Mutations in a nanobody designed against YlxQ

The target is the putative ribosomal protein YlxQ.

Target sequence: MNQNKYLNLIGLAFRAGKCSIGEDSILKHIRSNRAKLVLIANDVGPQTKKKLTDKCKSYNVPFAIVDDRDTLSNAIGKTHRVAIAILDAGFADKIRSLLG

Starting nanobody, numbered sequentially along the chain: QVQLVESGGGLVQPGGSLRLSCVASGFTFSSSYIRYMGWFRQAPGKEREGLSRITTGGGAYTSYSDSVKGRFTISRDNAKNTVYLQMNSLKPEDTAVYYCARAETFSGLNSNYDYWGQGTQVTVSS

Backbone model:
């Protein structure tokens, strides 16, 4: 039941311009410490998973493995997205609390 | 290799308190990888029951089953790589083997735990 609340909040963050999608953009925001939370689909490919998680670890950016790519993509009205970076600390904190 | 070791069980009178510990090795709570540590229990002849969950990595976010909410508190100490369960107002029906477990993906309270401790016995009896 509460699983869908975090997806709604991701959608709100996206409409507010507080998300980054696309692997290169996400990696850039991780390196600049603008990414506050990275959400990774549970069906991400192993090479992409390693690249994103290694970068998050190196820059101390929290990340979580969440629902599949279709579920995650639909939260922001897109398709085929395996990761979303949250660029706002307030949204990131609220999303993390809903994942708990 | 991941290992979880529970301790702190024992015999206690109704209304008493116990604090369980779960020491983790093979991974660290200080990682930016958000994982889940949970406490479970199993009484003889009953199914295993999820009690509480806490996130690792970053801030600590918690959840509780209705059966223990208000009486049990989950916490962690990143420096000791340890999860705790403070159990207050214990009742005979809390008698069970208590297990610590880890999950790597976002899941419900009772699913997708991939590593389990051996358990610690809690007995609540007068």
């Amino acid at each position: 039941m509460n699983q869908n609340k975090y997806l709604n909040l991701i959608g709100l963050a996206f409409r507010a311009g507080k998300c980054s999608i696309g692997e290169d953009s996400i990696l850039k925001h991780i390196r600049s410490n603008r990414a506050k939370l990275v959400l990774i689909a549970n069906d991400v490919g192993p090479q992409t998973k390693k690249k994103l998680t290694d970068k998050c670890k190196s820059y101390n950016v929290p990340f979580a493995i969440v629902d599949d790519r279709d579920t995650l993509s639909n939260a922001i009205g897109k398709t085929h997205r395996v990761a979303i970076a949250i660029l706002d600390a307030g949204f990131a904190d609220k999303i993390r609390s809903l994942l708990g | 290799q991941v290992q979880l070791v529970e301790s702190g069980g024992g015999l206690v009178q109704p209304g008493g308190s116990l604090r369980l510990s779960c020491v983790a090795s093979g991974f660290t709570f200080s990682s930016s990888y958000i994982r889940y540590m949970g406490w479970f229990r199993q009484a003889p002849g009953k199914e295993r029951e999820g009690l509480s969950r806490i996130t690792t990595g970053g801030g600590a976010y918690t959840s509780y089953s209705d059966s223990v909410k208000g009486r049990f508190t989950i916490s962690r100490d990143n420096a000791k790589n340890t999860v705790y369960l403070q159990m207050n107002s214990l009742k005979p029906e809390d008698t069970a083997v208590y297990y610590c477990a880890r999950a790597e993906t976002f899941s419900g309270l009772n699913s997708n735990y991939d590593y389990w401790g051996q358990g610690t016995q809690v007995t609540v009896s007068s």

All structures and outcomes described here are computed predictions, not measurements.

1. With G57A in CDR2, the binder is expected to bind about as tightly as the starting design, which remains the incumbent. Binder G57 only grazes target R96, whereas A57 forms a backbone hydrogen bond to it. Neither that bond nor the added methyl group brings an evident benefit.

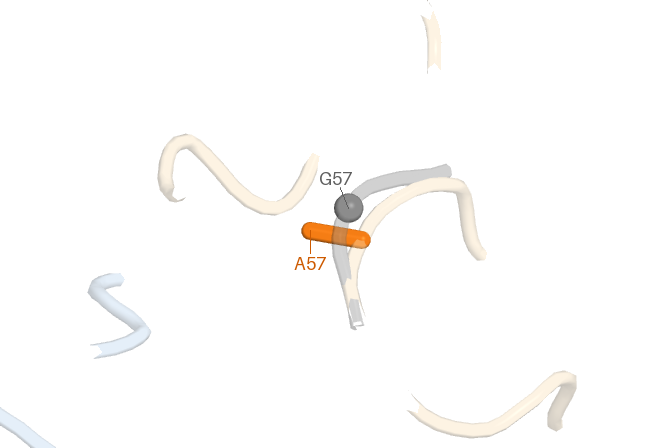
Close-up of G57A, with the old residue gray and the new one orange; target residues, blue in close-ups, are too distant to be drawn here. Here and below, any dashes link polar atoms that lie close in one sampled model; the discussion ignores those that don't recur across predictions.

2. If S32V is introduced into CDR1, binding is predicted to improve. Valine gives up the serine's hydrogen bond to the backbone of target V61 but keeps the packing and backbone pairing with target F63. It also lies against target K57, N60, V61 and P62, and this broader fit probably outweighs the lost bond. The variant becomes the incumbent.

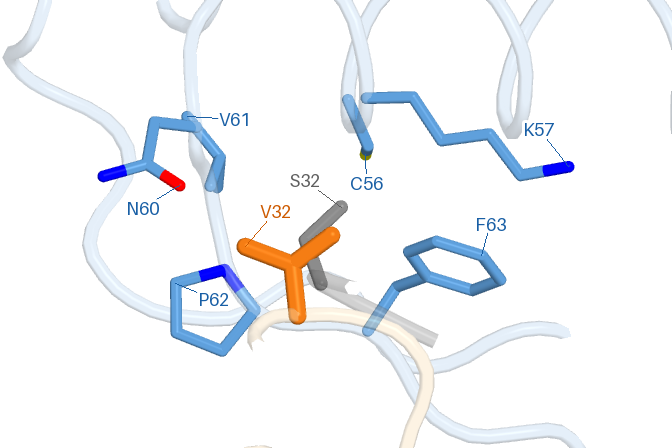
S32V with target C56, K57, N60, V61, P62 and F63.

3. Under R53L in CDR2, predicted affinity goes down sharply, and the incumbent stands. Binder R53 donates a hydrogen bond to the backbone of G100, the last residue of the target chain. Leucine, shorter and nonpolar, hardly reaches it. Loss of this polar contact is the likely cause, and new packing of binder Y36 against target G100 does not compensate.

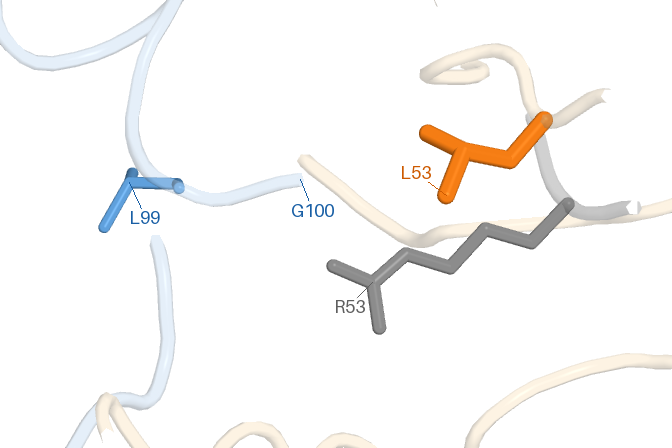
R53L with target L99 and G100.

4. Against the target, the E104W variant is predicted to perform worse than the incumbent and is set aside. This CDR3 mutation trades a salt bridge with target K49 for packing against target N42, and the binder shifts. Contacts appear with target P62, A64 and V66, while binder F106 leaves target Y6 and binder G58 loses its backbone hydrogen bond to target R96. Either the lost charge or the rearrangement around the bulky ring could be responsible.

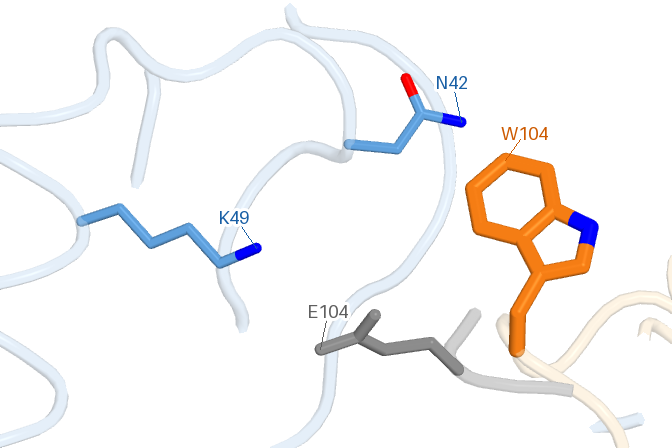
E104W with target N42 and K49.

5. With T105I in CDR3, the binder is expected to bind about as tightly as the incumbent, so T105 stays. Isoleucine preserves the packing against target I65 and extends it to target N42, while the bond from binder G58 to target R96 disappears. Extra nonpolar surface here seems to offer little.

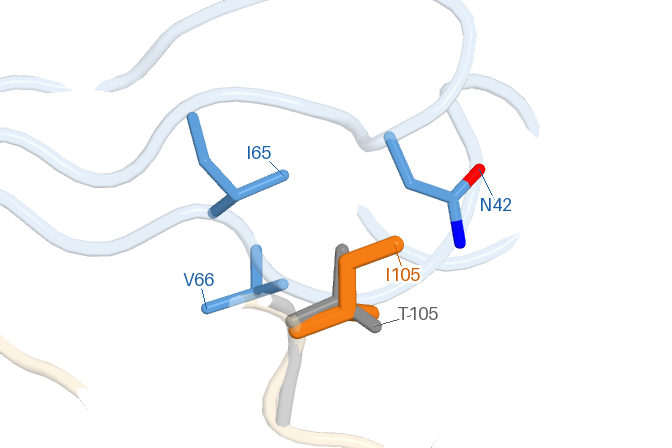
T105I with target N42, I65 and V66.

6. If R53E is introduced, binding is predicted to weaken greatly, and the mutation is dropped. The variant cannot be placed reliably on the target, so its contacts are unknown. Glutamate cannot donate the hydrogen bond that arginine makes to target G100, and its negative charge may be repelled by the carboxylate at the end of the target chain.

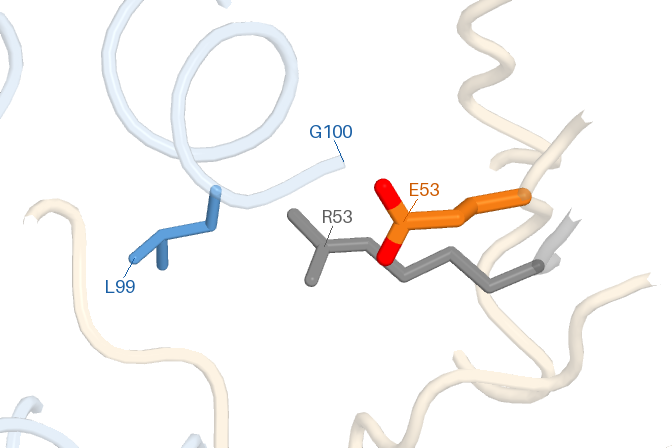
R53E with target L99 and G100.

7. Under Y33R in CDR1, computed affinity falls steeply, and the incumbent is retained. Binder Y33 rests against target F63 and I65, whereas the arginine variant has no dependable bound structure. A flexible, charged side chain is probably a poor replacement for a ring covering these hydrophobic strand residues.

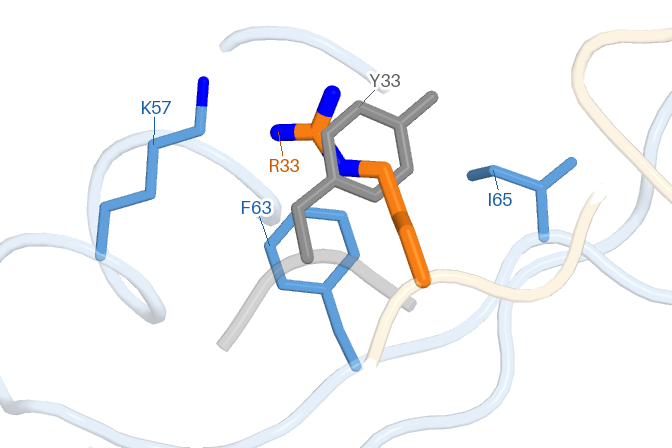
Y33R with target K57, F63 and I65.

8. The V32T variant is predicted to perform worse against the target than the incumbent, so V32 is kept. Threonine maintains the backbone pairing with target F63 and the packing against target N60, V61 and F63, but loses target K57 and P62. The bond from binder G58 to target R96 also goes. Because the two side chains have nearly the same shape, the result suggests that this site prefers a methyl group to a hydroxyl.

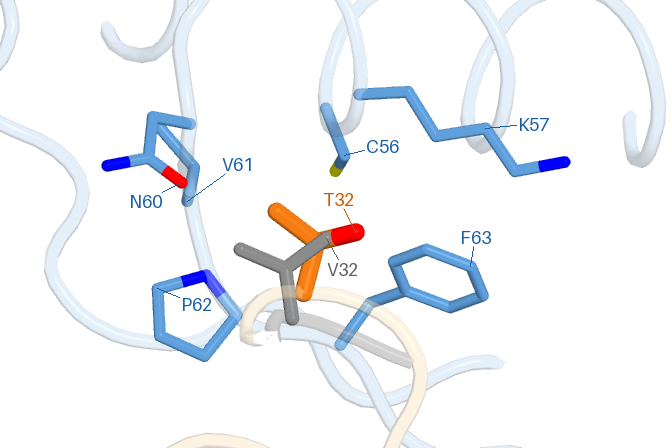
V32T with target C56, K57, N60, V61, P62 and F63.

9. With Y61Q in CDR2, the binder is expected to bind less tightly, and the incumbent is unchanged. Binder Y61 lies across R96 and S97 in the target's last helix and also meets target G100. Glutamine keeps the latter two contacts but not the one with R96, probably because it lacks a broad, flat face for the arginine to rest on.

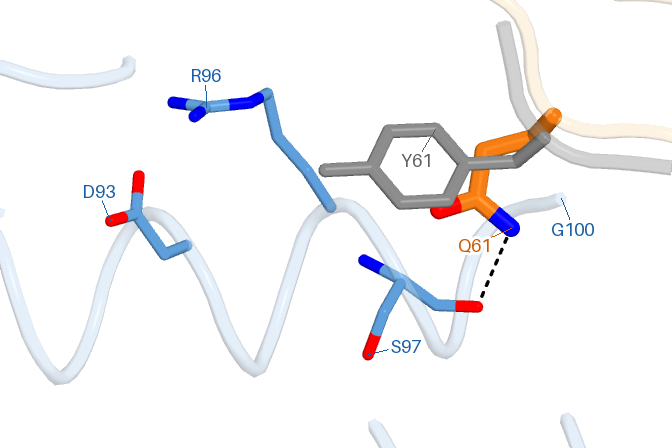
Y61Q with target D93, R96, S97 and G100.

10. If Y36F is introduced into CDR1, modelled binding improves, and the mutation joins S32V in the incumbent. Removing the hydroxyl ends a hydrogen bond to the backbone of target L99, although the ring still sits against that residue. Binder V32 also loses target P62, and binder G58 loses its bond to target R96. These losses do not explain the gain; possibly the hydroxyl costs more to strip of water than its bond repays.

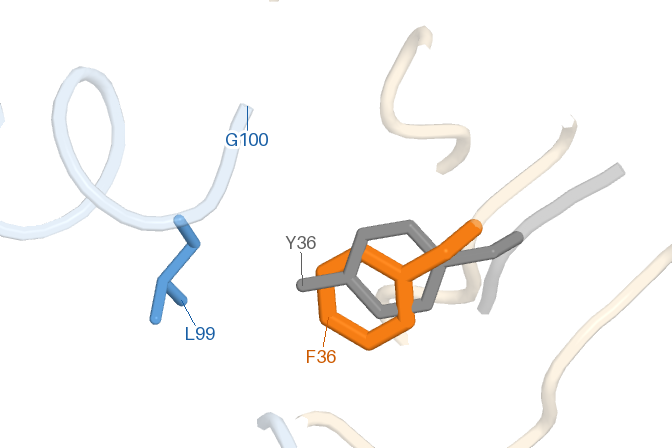
Y36F with target L99 and G100.

11. Under Y33R, now in the design carrying F36, predicted affinity again goes down sharply, and Y33 is retained. No reliable binding mode emerges to replace the one in which tyrosine covers target F63 and I65. The repeat supports the inference that this hydrophobic patch accommodates arginine poorly.

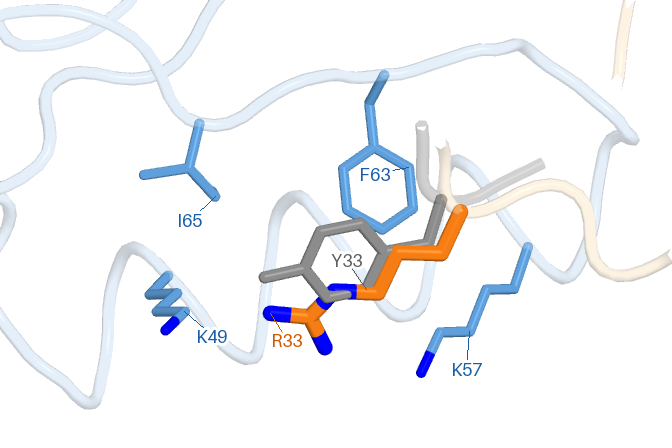
Y33R laid onto the earlier design's pose, with target K49, K57, F63 and I65.

12. Against the target, the variant combining V32G, I34E and S107T is predicted to perform far worse than the incumbent and is discarded. In the incumbent, binder V32 and I34 both pair with the backbone of target F63, I34 also nestles against target F63, A64 and R96, and binder S107 in CDR3 hydrogen-bonds to target D67. The variant's placement is uncertain. Glycine removes a packing side chain and glutamate brings charge to a largely nonpolar contact, so disruption of CDR1 is plausible, but no single mutation can be blamed.

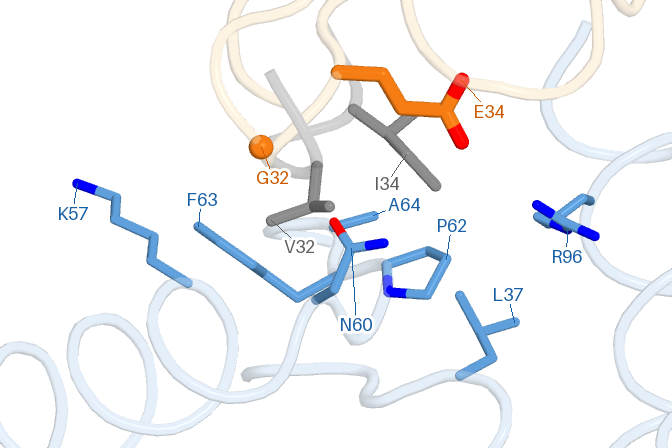
V32G and I34E laid onto the earlier design's pose, with target L37, K57, N60, P62, F63, A64 and R96.

13. With I34F, the binder is expected to bind far less tightly, so I34 stays. No trustworthy complex is obtained to show the new contacts. Phenylalanine is hydrophobic like isoleucine, which points to size or shape: the ring may not fit beside target A64 and R96 without disturbing the backbone pairing with target F63.

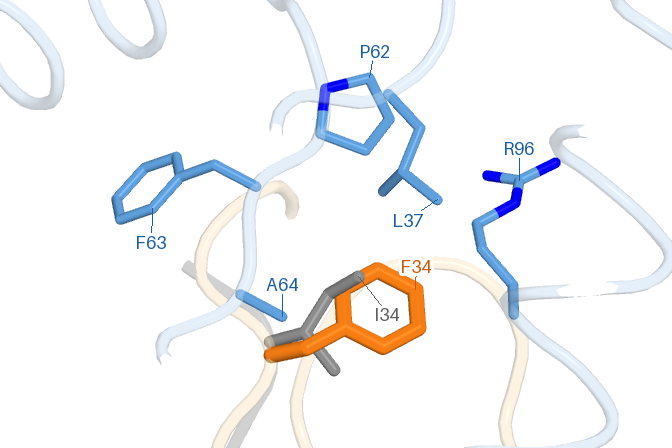
I34F with target L37, P62, F63, A64 and R96.

14. If R53H is introduced, binding is predicted to weaken, and the incumbent stands. Histidine still hydrogen-bonds to the backbone of target G100 and also leans against it. Binder V32 regains target P62, but binder S63, a framework residue, loses its own bond to the G100 backbone. The decline is milder than with leucine or glutamate, suggesting that a hydrogen-bond donor helps and that arginine's reach or positive charge adds more.

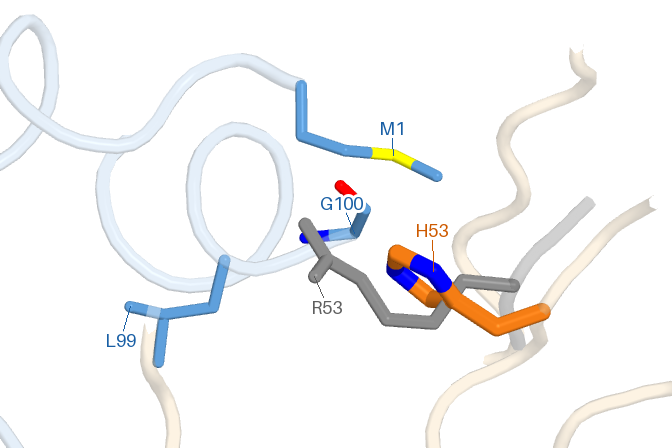
R53H with target M1, L99 and G100.

15. Under R53N, E104V and F106K together, computed affinity drops greatly, and none is carried forward. The binder shifts: its N53 scarcely meets target G100 and its S63 loses the bond to that residue, although its F36 gains contact there. Binder E104, which in this incumbent only brushes target I65, becomes a valine with no stable contact. Binder K106 keeps the phenylalanine's contacts with target Y6, I65 and L99, but loses packing with target Q3 and V66 and backbone pairing with target D67. The earlier results at position 53 make R53N a likely contributor, though the effects cannot be separated.

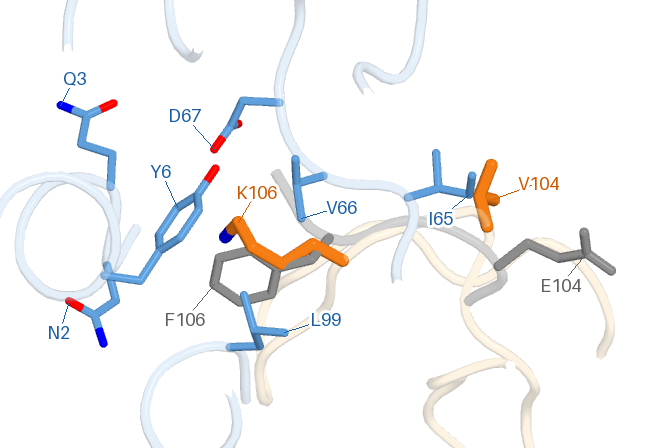
F106K and E104V with target Q3, Y6, I65, V66, D67 and L99.

16. The variant combining G57T, E104D and G108R is predicted to perform far better against the target than the incumbent, and replaces it. In CDR3, binder G108 only skims target Q3, N4 and D67, whereas R108 lies against Q3, hydrogen-bonds to N4 and forms a salt bridge with D67. Binder T57 adds a backbone hydrogen bond to target R96, binder D104 remains marginal beside target I65, and binder V32 and I34 both gain contact with target P62. The arginine is the most plausible source of the gain, since a similar bond from A57 brings no benefit, but no variant isolates it.

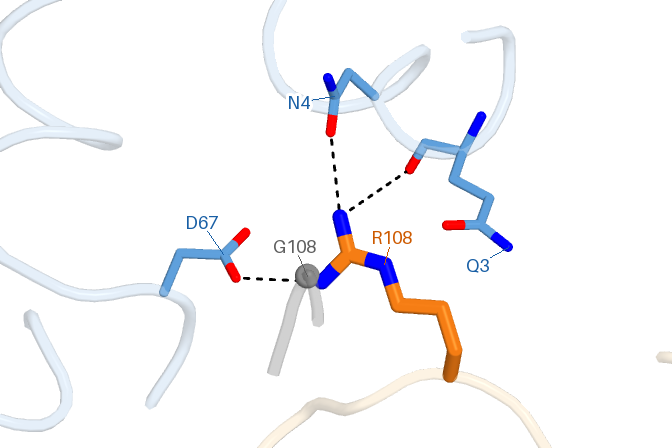
G108R, with the old binder laid onto the new pose, beside target Q3, N4 and D67.

17. With T57Q, the binder is expected to bind about as tightly as the incumbent, which keeps T57. In place of the threonine's backbone hydrogen bond to target R96, glutamine makes a hydrogen bond of its own to that residue and touches target P62. Together with G57A, this suggests that binder position 57 is tolerant of substitution.

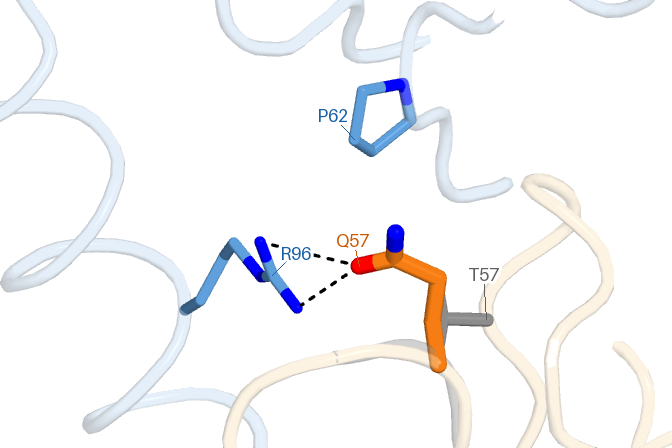
T57Q with target P62 and R96.

18. If Y33M is introduced, predicted binding stays about the same, and the incumbent is retained. Methionine keeps the packing against target F63 but not I65, and binder V32 and I34 lose contact with target P62. Set beside the Y33R results, this suggests that hydrophobic cover for target F63 matters more than an aromatic ring as such.

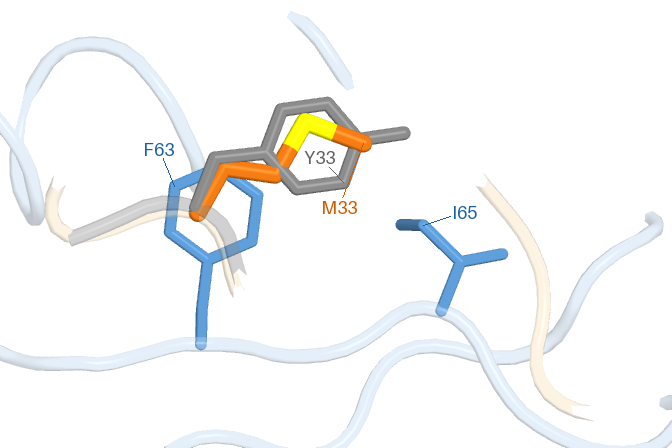
Y33M with target F63 and I65.

The best design overall is variant 16, which carries S32V, Y36F, G57T, E104D and G108R and is predicted to bind far better than the starting nanobody.

Final sequence: QVQLVESGGGLVQPGGSLRLSCVASGFTFSSVYIRFMGWFRQAPGKEREGLSRITTTGGAYTSYSDSVKGRFTISRDNAKNTVYLQMNSLKPEDTAVYYCARADTFSRLNSNYDYWGQGTQVTVSS

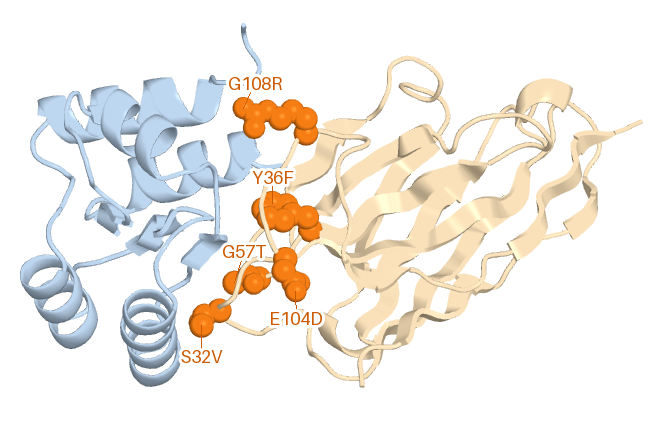
The final complex, with the target pale blue, the binder pale orange and the side chains that differ from the start shown as orange spheres.

The predictions favor a binder that pairs its backbone with the target strand from F63 to I65 and covers it with hydrophobic side chains. Binder V32 and I34 pair with target F63, and binder F106 pairs with target I65 while contacting target Y6, V66 and L99. On the binder, position 32 does better with valine than with serine or threonine, position 33 accepts tyrosine or methionine, and position 34 strongly favors isoleucine over phenylalanine. The case for keeping F106 rests mainly on its contacts, as it is replaced only in combination.

Around the target's last helix and chain end, the predictions favor aromatic rings and a long, positively charged hydrogen-bond donor: binder F36 against target L99, binder Y61 against target R96 and S97, and binder R53 bonded to the backbone of target L99 and G100, supported by binder S63. Arginine at binder position 108, reaching target N4 and D67, is favored in the company of T57 and D104. Single substitutions at binder positions 57 and 105 make little difference even when they add contacts.

The binder changes to avoid, by these predictions, are arginine at 33, a polar side chain at 32, a bulky ring at 34 or 104, glutamine in place of the ring at 61, and replacement of R53, especially by a nonpolar or acidic residue.